# Substitutions in a minibinder against glutathione peroxidase

The target is a eukaryotic glutathione peroxidase, from a family of peroxide-reducing enzymes. Its binding site consists mostly of loops, which present exposed backbone alongside polar, charged and hydrophobic side chains.

Target sequence: MSTADTIYQFTVKDANNKEVSLDKYKGKVLVIVNVASQCGLGDSNYTQLKDLLSKYKSQGLEVAAFPCNQFGGQEPACELDIKKFVESKFNFEPDLYAKIDVNGDNADPLYKFLKKEKGGTLIDAIKWNFTKFLVDRNGKVTKRYGPTTDPKNMVPDIEALLAE

Starting binder, 69 residues: PKFTDRDADGMAEFIEGIVPVEDPRRAAAEFFEDMMEEDRNAKYSDEELEEMRRQFEEVGRRIERRMAQ

Co-folded model of the target and the binder:
């Protein structure tokens, strides 16, 4: 599998606006999720993502969270404030990255790739906050989960990838 | 997994921006069906599915109210 078929080809910016290559996740199972602190889905998603990371981090699970303000304007804060909010309210420390667009002409190249690899049924656009993508230990996107799929329901898929 | 009133307002606005909205209730219903097809392998109880369906019916009503303004 070439790098062009994996998330490892991409570089993103962290919460301090510094470039981070996603090849840091080689050998890890990764959840990629677009997040919004003011969304009503936030309590359940952040709580359950924290539980997944707590349980599976020692086995190679990571969570990469990308703040996005495109859905109802529900993530207006700067990245450092978002990180503090998530850490203080949910005791949760994912890899939190810079705020990006996920839809439209200015969508981050990572999200253009994710949507191409795992599109929707009628439209490929990200439909709301807390859409999840699951990535295997080789950087291949294996599955997309919509906003209404609770993170706890990803467990069978996560465990299968971790066992690889 | 429960949308708030603010979520429903935001979702109504989002749907208006990505699909033609000649029939608001149909647009919301089609968006719901697309979302459920995307999540086809997720396991939902009948109660969870019914609650989600009610939430998207409310989204459709919100689109109607927004278009009436």
């Amino acid at each position: 599998m070439s790098t062009a078929d994996t998330i490892y080809q991409f570089t993103v910016k962290d919460a301090n606006n510094k470039e981070v290559s996603l090849d840091k996740y080689k050998g890890k199972v990764l959840v990629i999720v677009n997040v919004a602190s003011q969304c009503g889905l936030g309590d359940s998603n952040y709580t359950q993502l924290k539980d997944l990371l707590s349980k599976y981090k020692s086995q190679g699970l990571e969570v990469a969270a990308f703040p996005c303000n495109q859905f109802g304007g529900q993530e207006p804060a700067c990245e450092l404030d978002i990180k503090k909010f998530v850490e203080s309210k949910f005791n949760f420390e994912p890899d939190l990255y810079a705020k990006i667009d996920v839809n439209g002409d200015n969508a981050d190249p990572l999200y253009k790739f994710l949507k191409k690899e795992k599109g929707g049924t009628l439209i490929d656009a990200i439909k709301w906050n807390f859409t999840k993508f699951l990535v295997d230990r080789n950087g291949k996107v294996t599955k997309r989960y919509g906003p209404t799929t609770d993170p706890k329901n990803m467990v069978p898929d996560i465990e299968a990838l971790l066992a690889e | 997994p429960k949308f708030t009133d603010r979520d429903a307002d935001g979702m109504a606005e989002f749907i208006e921006g990505i699909v033609p909205v000649e029939d608001p209730r149909r647009a919301a219903a089609e968006f719901f069906e697309d979302m459920m097809e995307e999540d086809r392998n997720a396991k939902y109880s009948d109660e969870e599915l019914e609650e989600m369906r009610r939430q998207f019916e409310e989204v459709g009503r919100r689109i109607e109210r927004r278009m009436a303004q």

All structures and binding changes here are computational predictions, not observations. Each round modifies the baseline, the best design so far. Residues belong to the binder unless labelled as the target's.

## Round 1: P1Y/D7S

P1 grazes target L41 and T148, while D7, in helix 1, hydrogen-bonds to target Q74 and the target G40 backbone. Following P1Y/D7S, the complex shows impaired predicted binding. No reliable pose emerges, so contacts cannot explain the loss.

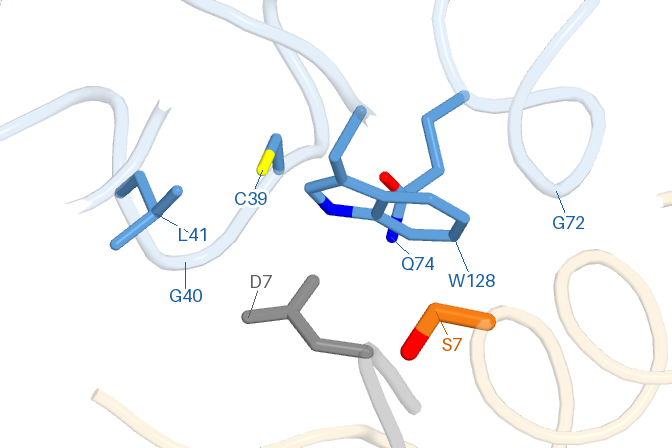
D7S near target G40 and Q74, with the old side chain gray, the new one orange and target residues blue. The close-ups each come from a single predicted structure, whose polar contacts are dashed; the text follows the consensus of the predictions, so the two can differ.

## Round 2: M11L/N41D

M11 rests against target W128, and N41, in helix 2, hardly reaches target K143. The binder with M11L/N41D is a far stronger predicted hit and becomes the baseline. L11 keeps the tryptophan contact, and D41 forms a salt bridge with target K143. Charge pairing plausibly helps, although neither substitution is tested alone.

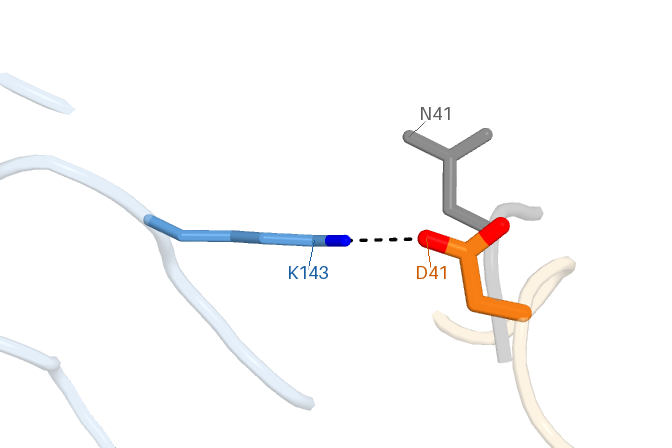
N41D beside target K143.

## Round 3: I18L/Y44F

I18 grazes target I123; loop residue Y44 lies against target T148 and hydrogen-bonds to its backbone. The I18L/Y44F variant's predicted affinity increases, and both substitutions are carried forward. L18 remains a light contact, and F44 keeps the packing. The tyrosine hydroxyl appears dispensable, but the contacts leave the gain unexplained.

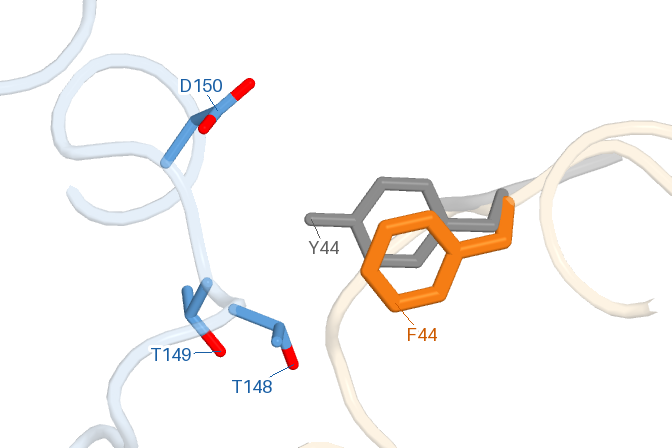
Y44F beside target T148, T149 and D150.

## Round 4: D7T/E37A

D7 bonds to target G40 and Q74, and E37 leans on target T121. The computed affinity conferred by D7T/E37A trails the baseline's by a wide margin. A37 retains its contact, but T7 loses both bonds and F3 leaves target L41 and T148. Threonine probably cannot replace the carboxylate, though E37A may contribute.

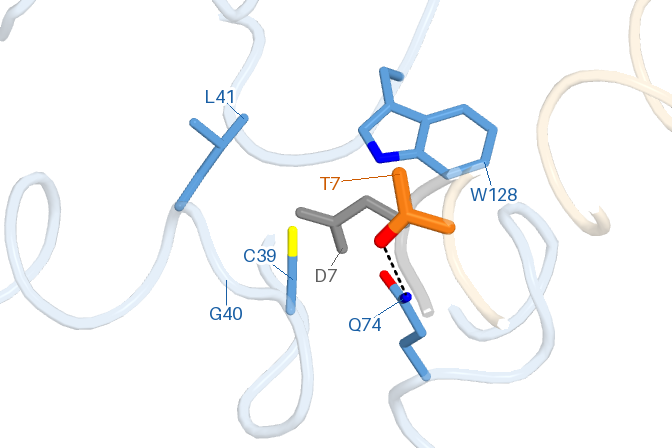
D7T near target G40, Q74 and W128.

## Round 5: T4Y/E37S

Loop residue T4 brushes target G40, while E37 contacts target T121. With T4Y/E37S on the binder, modelled affinity decreases sharply. Y4 finds no stable partner. S37 hydrogen-bonds to target T121, but D34's backbone bond to that residue disappears, and R6 releases target Q38. The new bond apparently cannot offset the disruption.

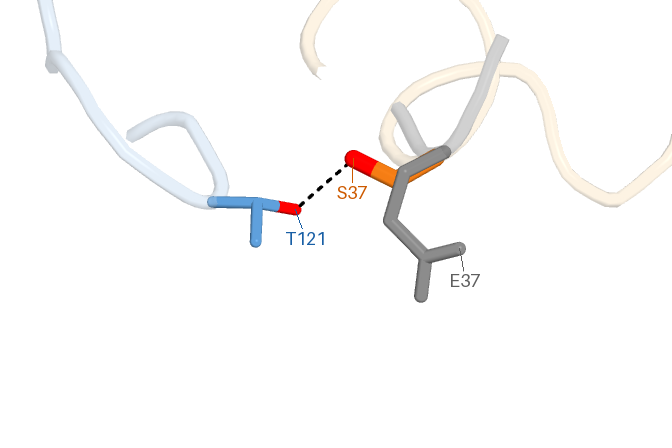
E37S beside target T121.

## Round 6: R6T/D39S

R6 hydrogen-bonds to target Q38; D39, in helix 2, bonds to target T148 and T149 and the backbone of target G146 and T148. R6T/D39S would seem to leave predicted affinity far lower. T6 merely grazes target Q74, and S39 loses the backbone bonds. Either loss could be responsible.

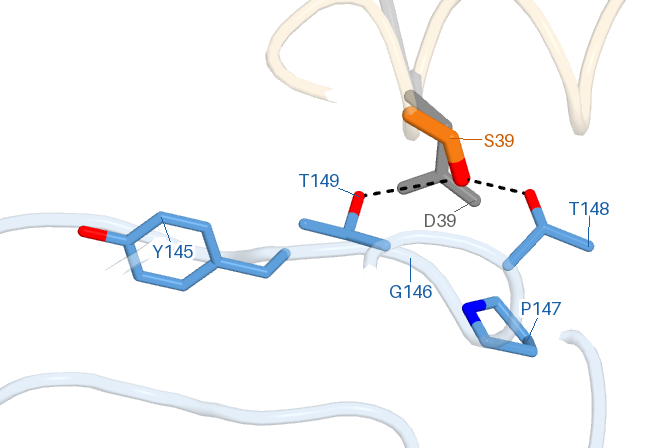
D39S near target G146, T148 and T149.

## Round 7: L18Y/M35H

L18 lightly touches target I123, and M35 lies against target K127 and T148. Following L18Y/M35H, the complex shows severely impaired binding in the prediction. The pose is too uncertain to interpret, though rigid, more polar rings may fit these positions poorly.

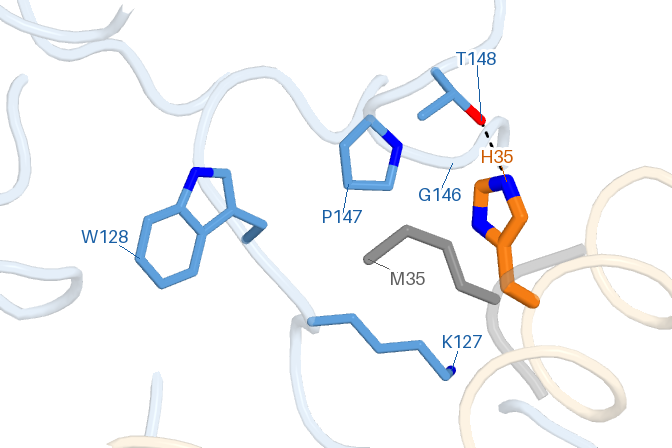
M35H near target K127, P147 and T148.

## Round 8: D34L/A42Y

D34 salt-bridges to target K127 and hydrogen-bonds to target T121 and the backbone of target L122 and I123. A42 skims target T148, T149 and N153. The binder with D34L/A42Y is a much weaker predicted hit than the baseline. L34 only contacts target L122, Y42 meets target N153, and M35 loses its packing. Removing the aspartate's polar network is a likely cause, although tyrosine's bulk may also matter.

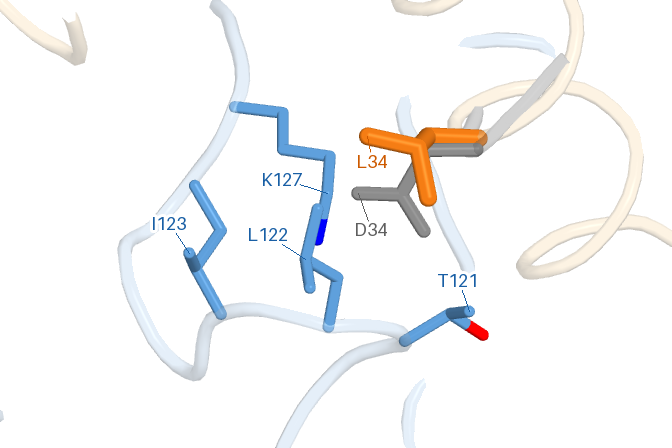
D34L among target T121, L122, I123 and K127.

## Round 9: M35F/E37A

M35 contacts target K127 and T148, and E37 contacts target T121. The M35F/E37A variant's modelled affinity decreases. F35 adds target P147 and A37 keeps its contact, but D34 loses its bonds to target T121 and M36 leaves target T148. The pair may shift how helix 2 sits.

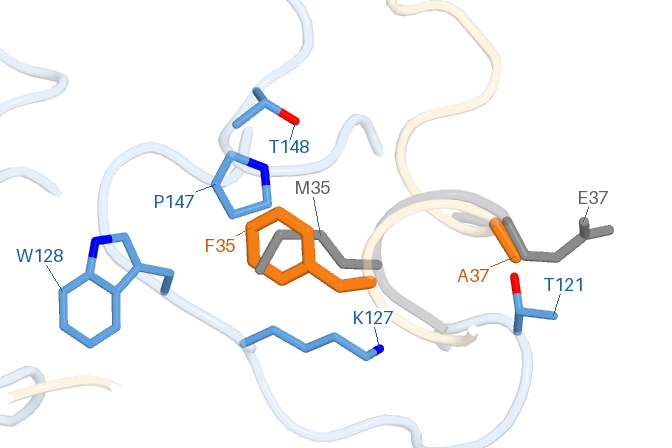
M35F/E37A near target T121, K127, P147 and T148.

## Round 10: M52L

M52, in helix 3, only just reaches target T148. The predicted affinity conferred by M52L roughly equals the baseline's, and methionine stays. L52 has no persistent target contact, suggesting a peripheral position.

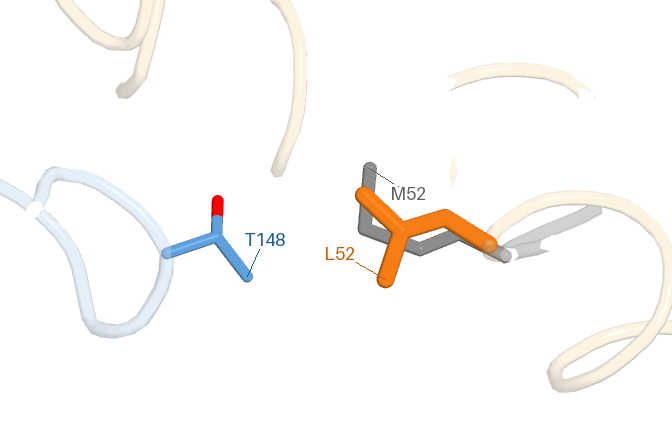
M52L near target T148.

## Round 11: R6H

R6 lies along target Q38 and hydrogen-bonds to it. With R6H on the binder, computed affinity about matches the baseline, which is retained. H6 rests on target Q74 instead, so the original bond seems replaceable.

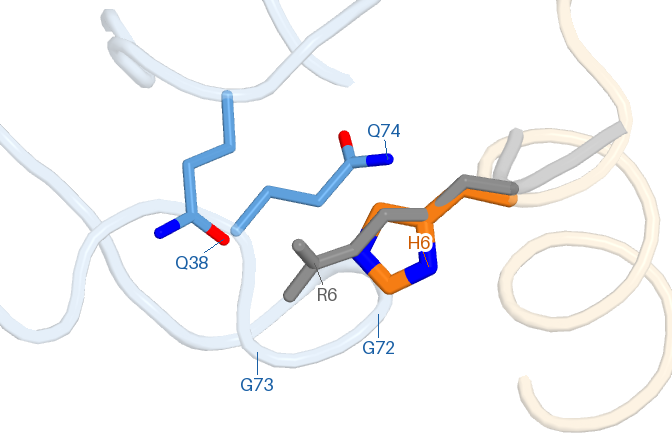
R6H near target Q38 and Q74.

## Round 12: A8L

A8, in helix 1, makes no lasting contact with the target. It would seem that A8L leaves predicted affinity higher, and it joins the baseline. L8 has no lasting contact either, so the interface offers no explanation. Leucine might improve packing within the binder.

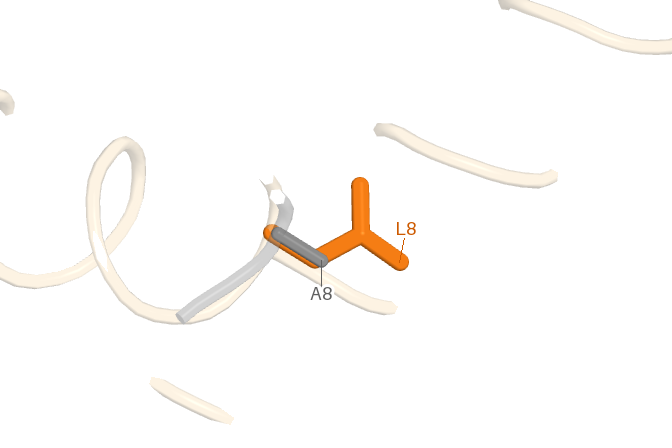
A8L, with no target residue close enough to draw.

## Round 13: F31N

F31, in helix 2, lies against target K127. Following F31N, the complex shows impaired modelled binding. N31 loses that contact, and D34 loses its bonds to target T121. The ring probably covers the lysine's hydrocarbon stem and helps position D34, which a small amide would do poorly.

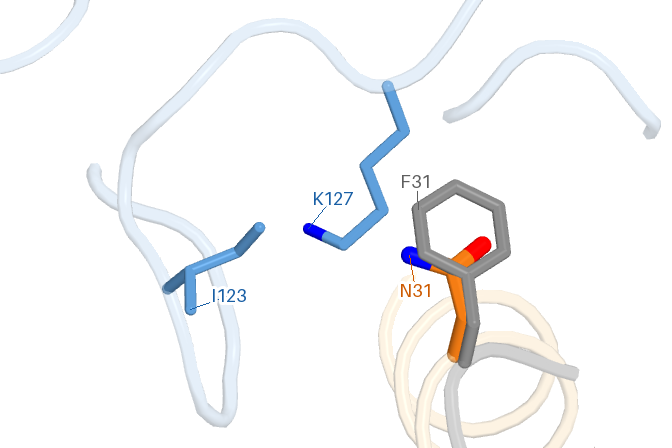
F31N near target I123 and K127.

## Round 14: R6T

R6 still bonds to target Q38. The binder with R6T is predicted to be a comparable hit, and the baseline stands. T6 only brushes target Q74, again suggesting that the arginine contributes little and pointing to D39S as the main liability in round 6.

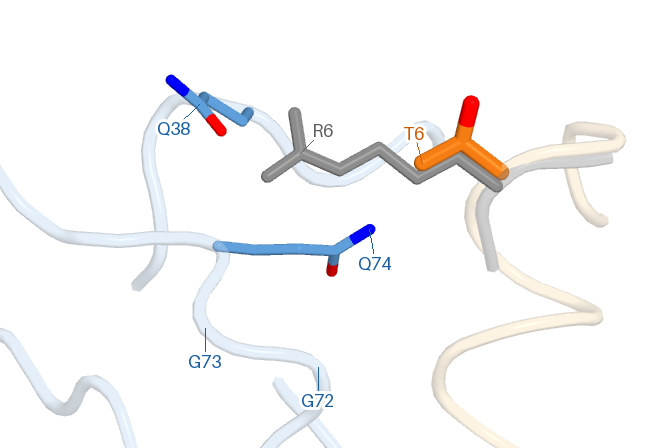
R6T near target Q38 and Q74.

## Round 15: D39I

D39 hydrogen-bonds to target G146, T148 and T149. The D39I variant's predicted affinity decreases steeply. I39 touches both threonines without bonding, and K2 loses its contacts, including a salt bridge to target D150. A hydrophobic side chain likely leaves the loop's polar groups unsatisfied.

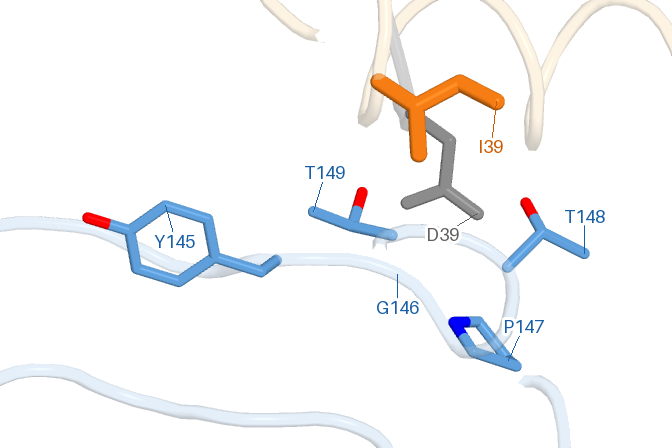
D39I near target G146, T148 and T149.

## Round 16: D39S

D39 engages both backbone and side chains in that same target loop. The expected affinity conferred by D39S trails the baseline's. S39 keeps bonds to target T148 and T149 but none to the backbone, and K2 again disengages. Partial bonding may explain why serine costs less than isoleucine. The loss is also milder than in round 6, which included R6T and lacked A8L.

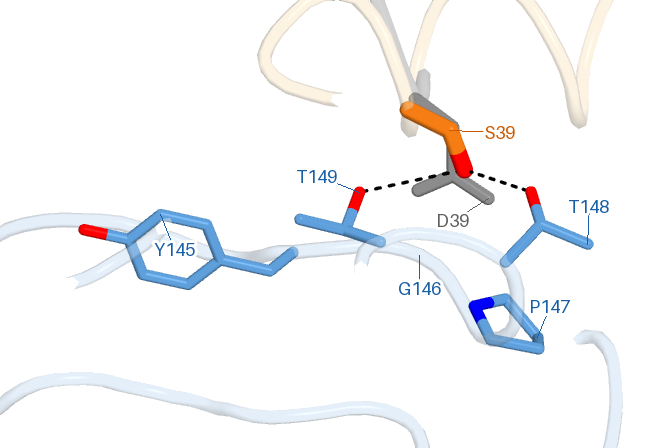
D39S beside the target segment from Y145 to T149.

## Round 17: K2A/E38M

K2 touches target L41 and T148 and pairs with target D150; E38 salt-bridges to target K127 and R144. With K2A/E38M on the binder, predicted affinity falls far below the baseline. A2 skims target G40 and L41, while M38 rests on target G120 and R144. The lost salt bridges probably matter, but the two substitutions' shares cannot be separated.

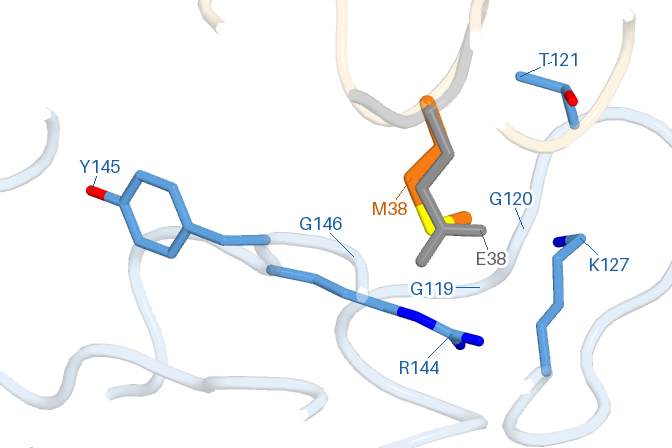
E38M near target G120, K127 and R144.

## Round 18: F14Y/D39Y

F14 sits against target F71 and K127, and D39 bonds to target G146, T148 and T149. It would seem that F14Y/D39Y leaves computed affinity much lower. Y14 adds contact with target W128 and bonds to target N103 and the target I126 backbone. Y39 bonds only to target T148, and K2 disengages. Given the other substitutions at position 39, losing aspartate likely outweighs any benefit from Y14.

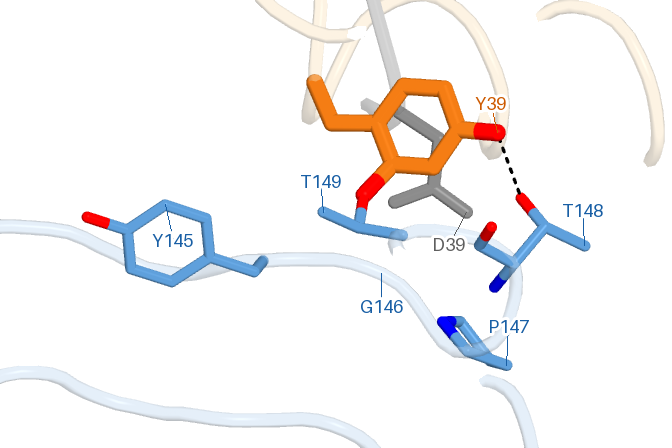
D39Y near target G146, T148 and T149.

## What this target wants from a binder

The best design carries A8L/M11L/I18L/N41D/Y44F. It has a confidently modelled interface and is predicted to bind far better than the start.

Final sequence: PKFTDRDLDGLAEFIEGLVPVEDPRRAAAEFFEDMMEEDRDAKFSDEELEEMRRQFEEVGRRIERRMAQ

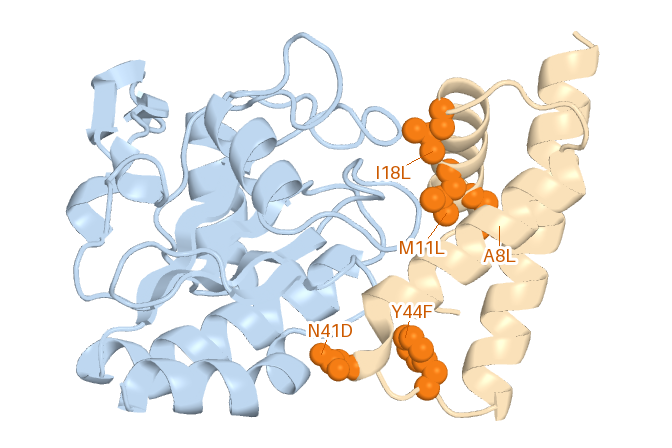
The final complex, with the target pale blue, the binder pale orange and side chains that differ from the start as orange spheres.

The predictions favor carboxylates that meet the target's loop backbone and basic side chains. The clearest case is D39, where every replacement fares worse. Paired substitutions also support D7 at target G40 and Q74, D34 at target T121 to I123 and K127, E38 between target K127 and R144, and D41 beside target K143.

Around these polar anchors, the predictions favor hydrophobic side chains: F31 against target K127 and, less directly supported, M35 on that same lysine, L11 on target W128, L18 on target I123 and F44 on target T148. Leucine is preferred to alanine at position 8 despite lacking a target partner, while positions 6 and 52 tolerate the substitutions tried.

The changes to avoid are trading the acidic anchors for neutral side chains, making position 31 small and polar, and possibly putting a ring at position 35. A new contact is no assurance of better predicted binding when an established polar network is lost along with it.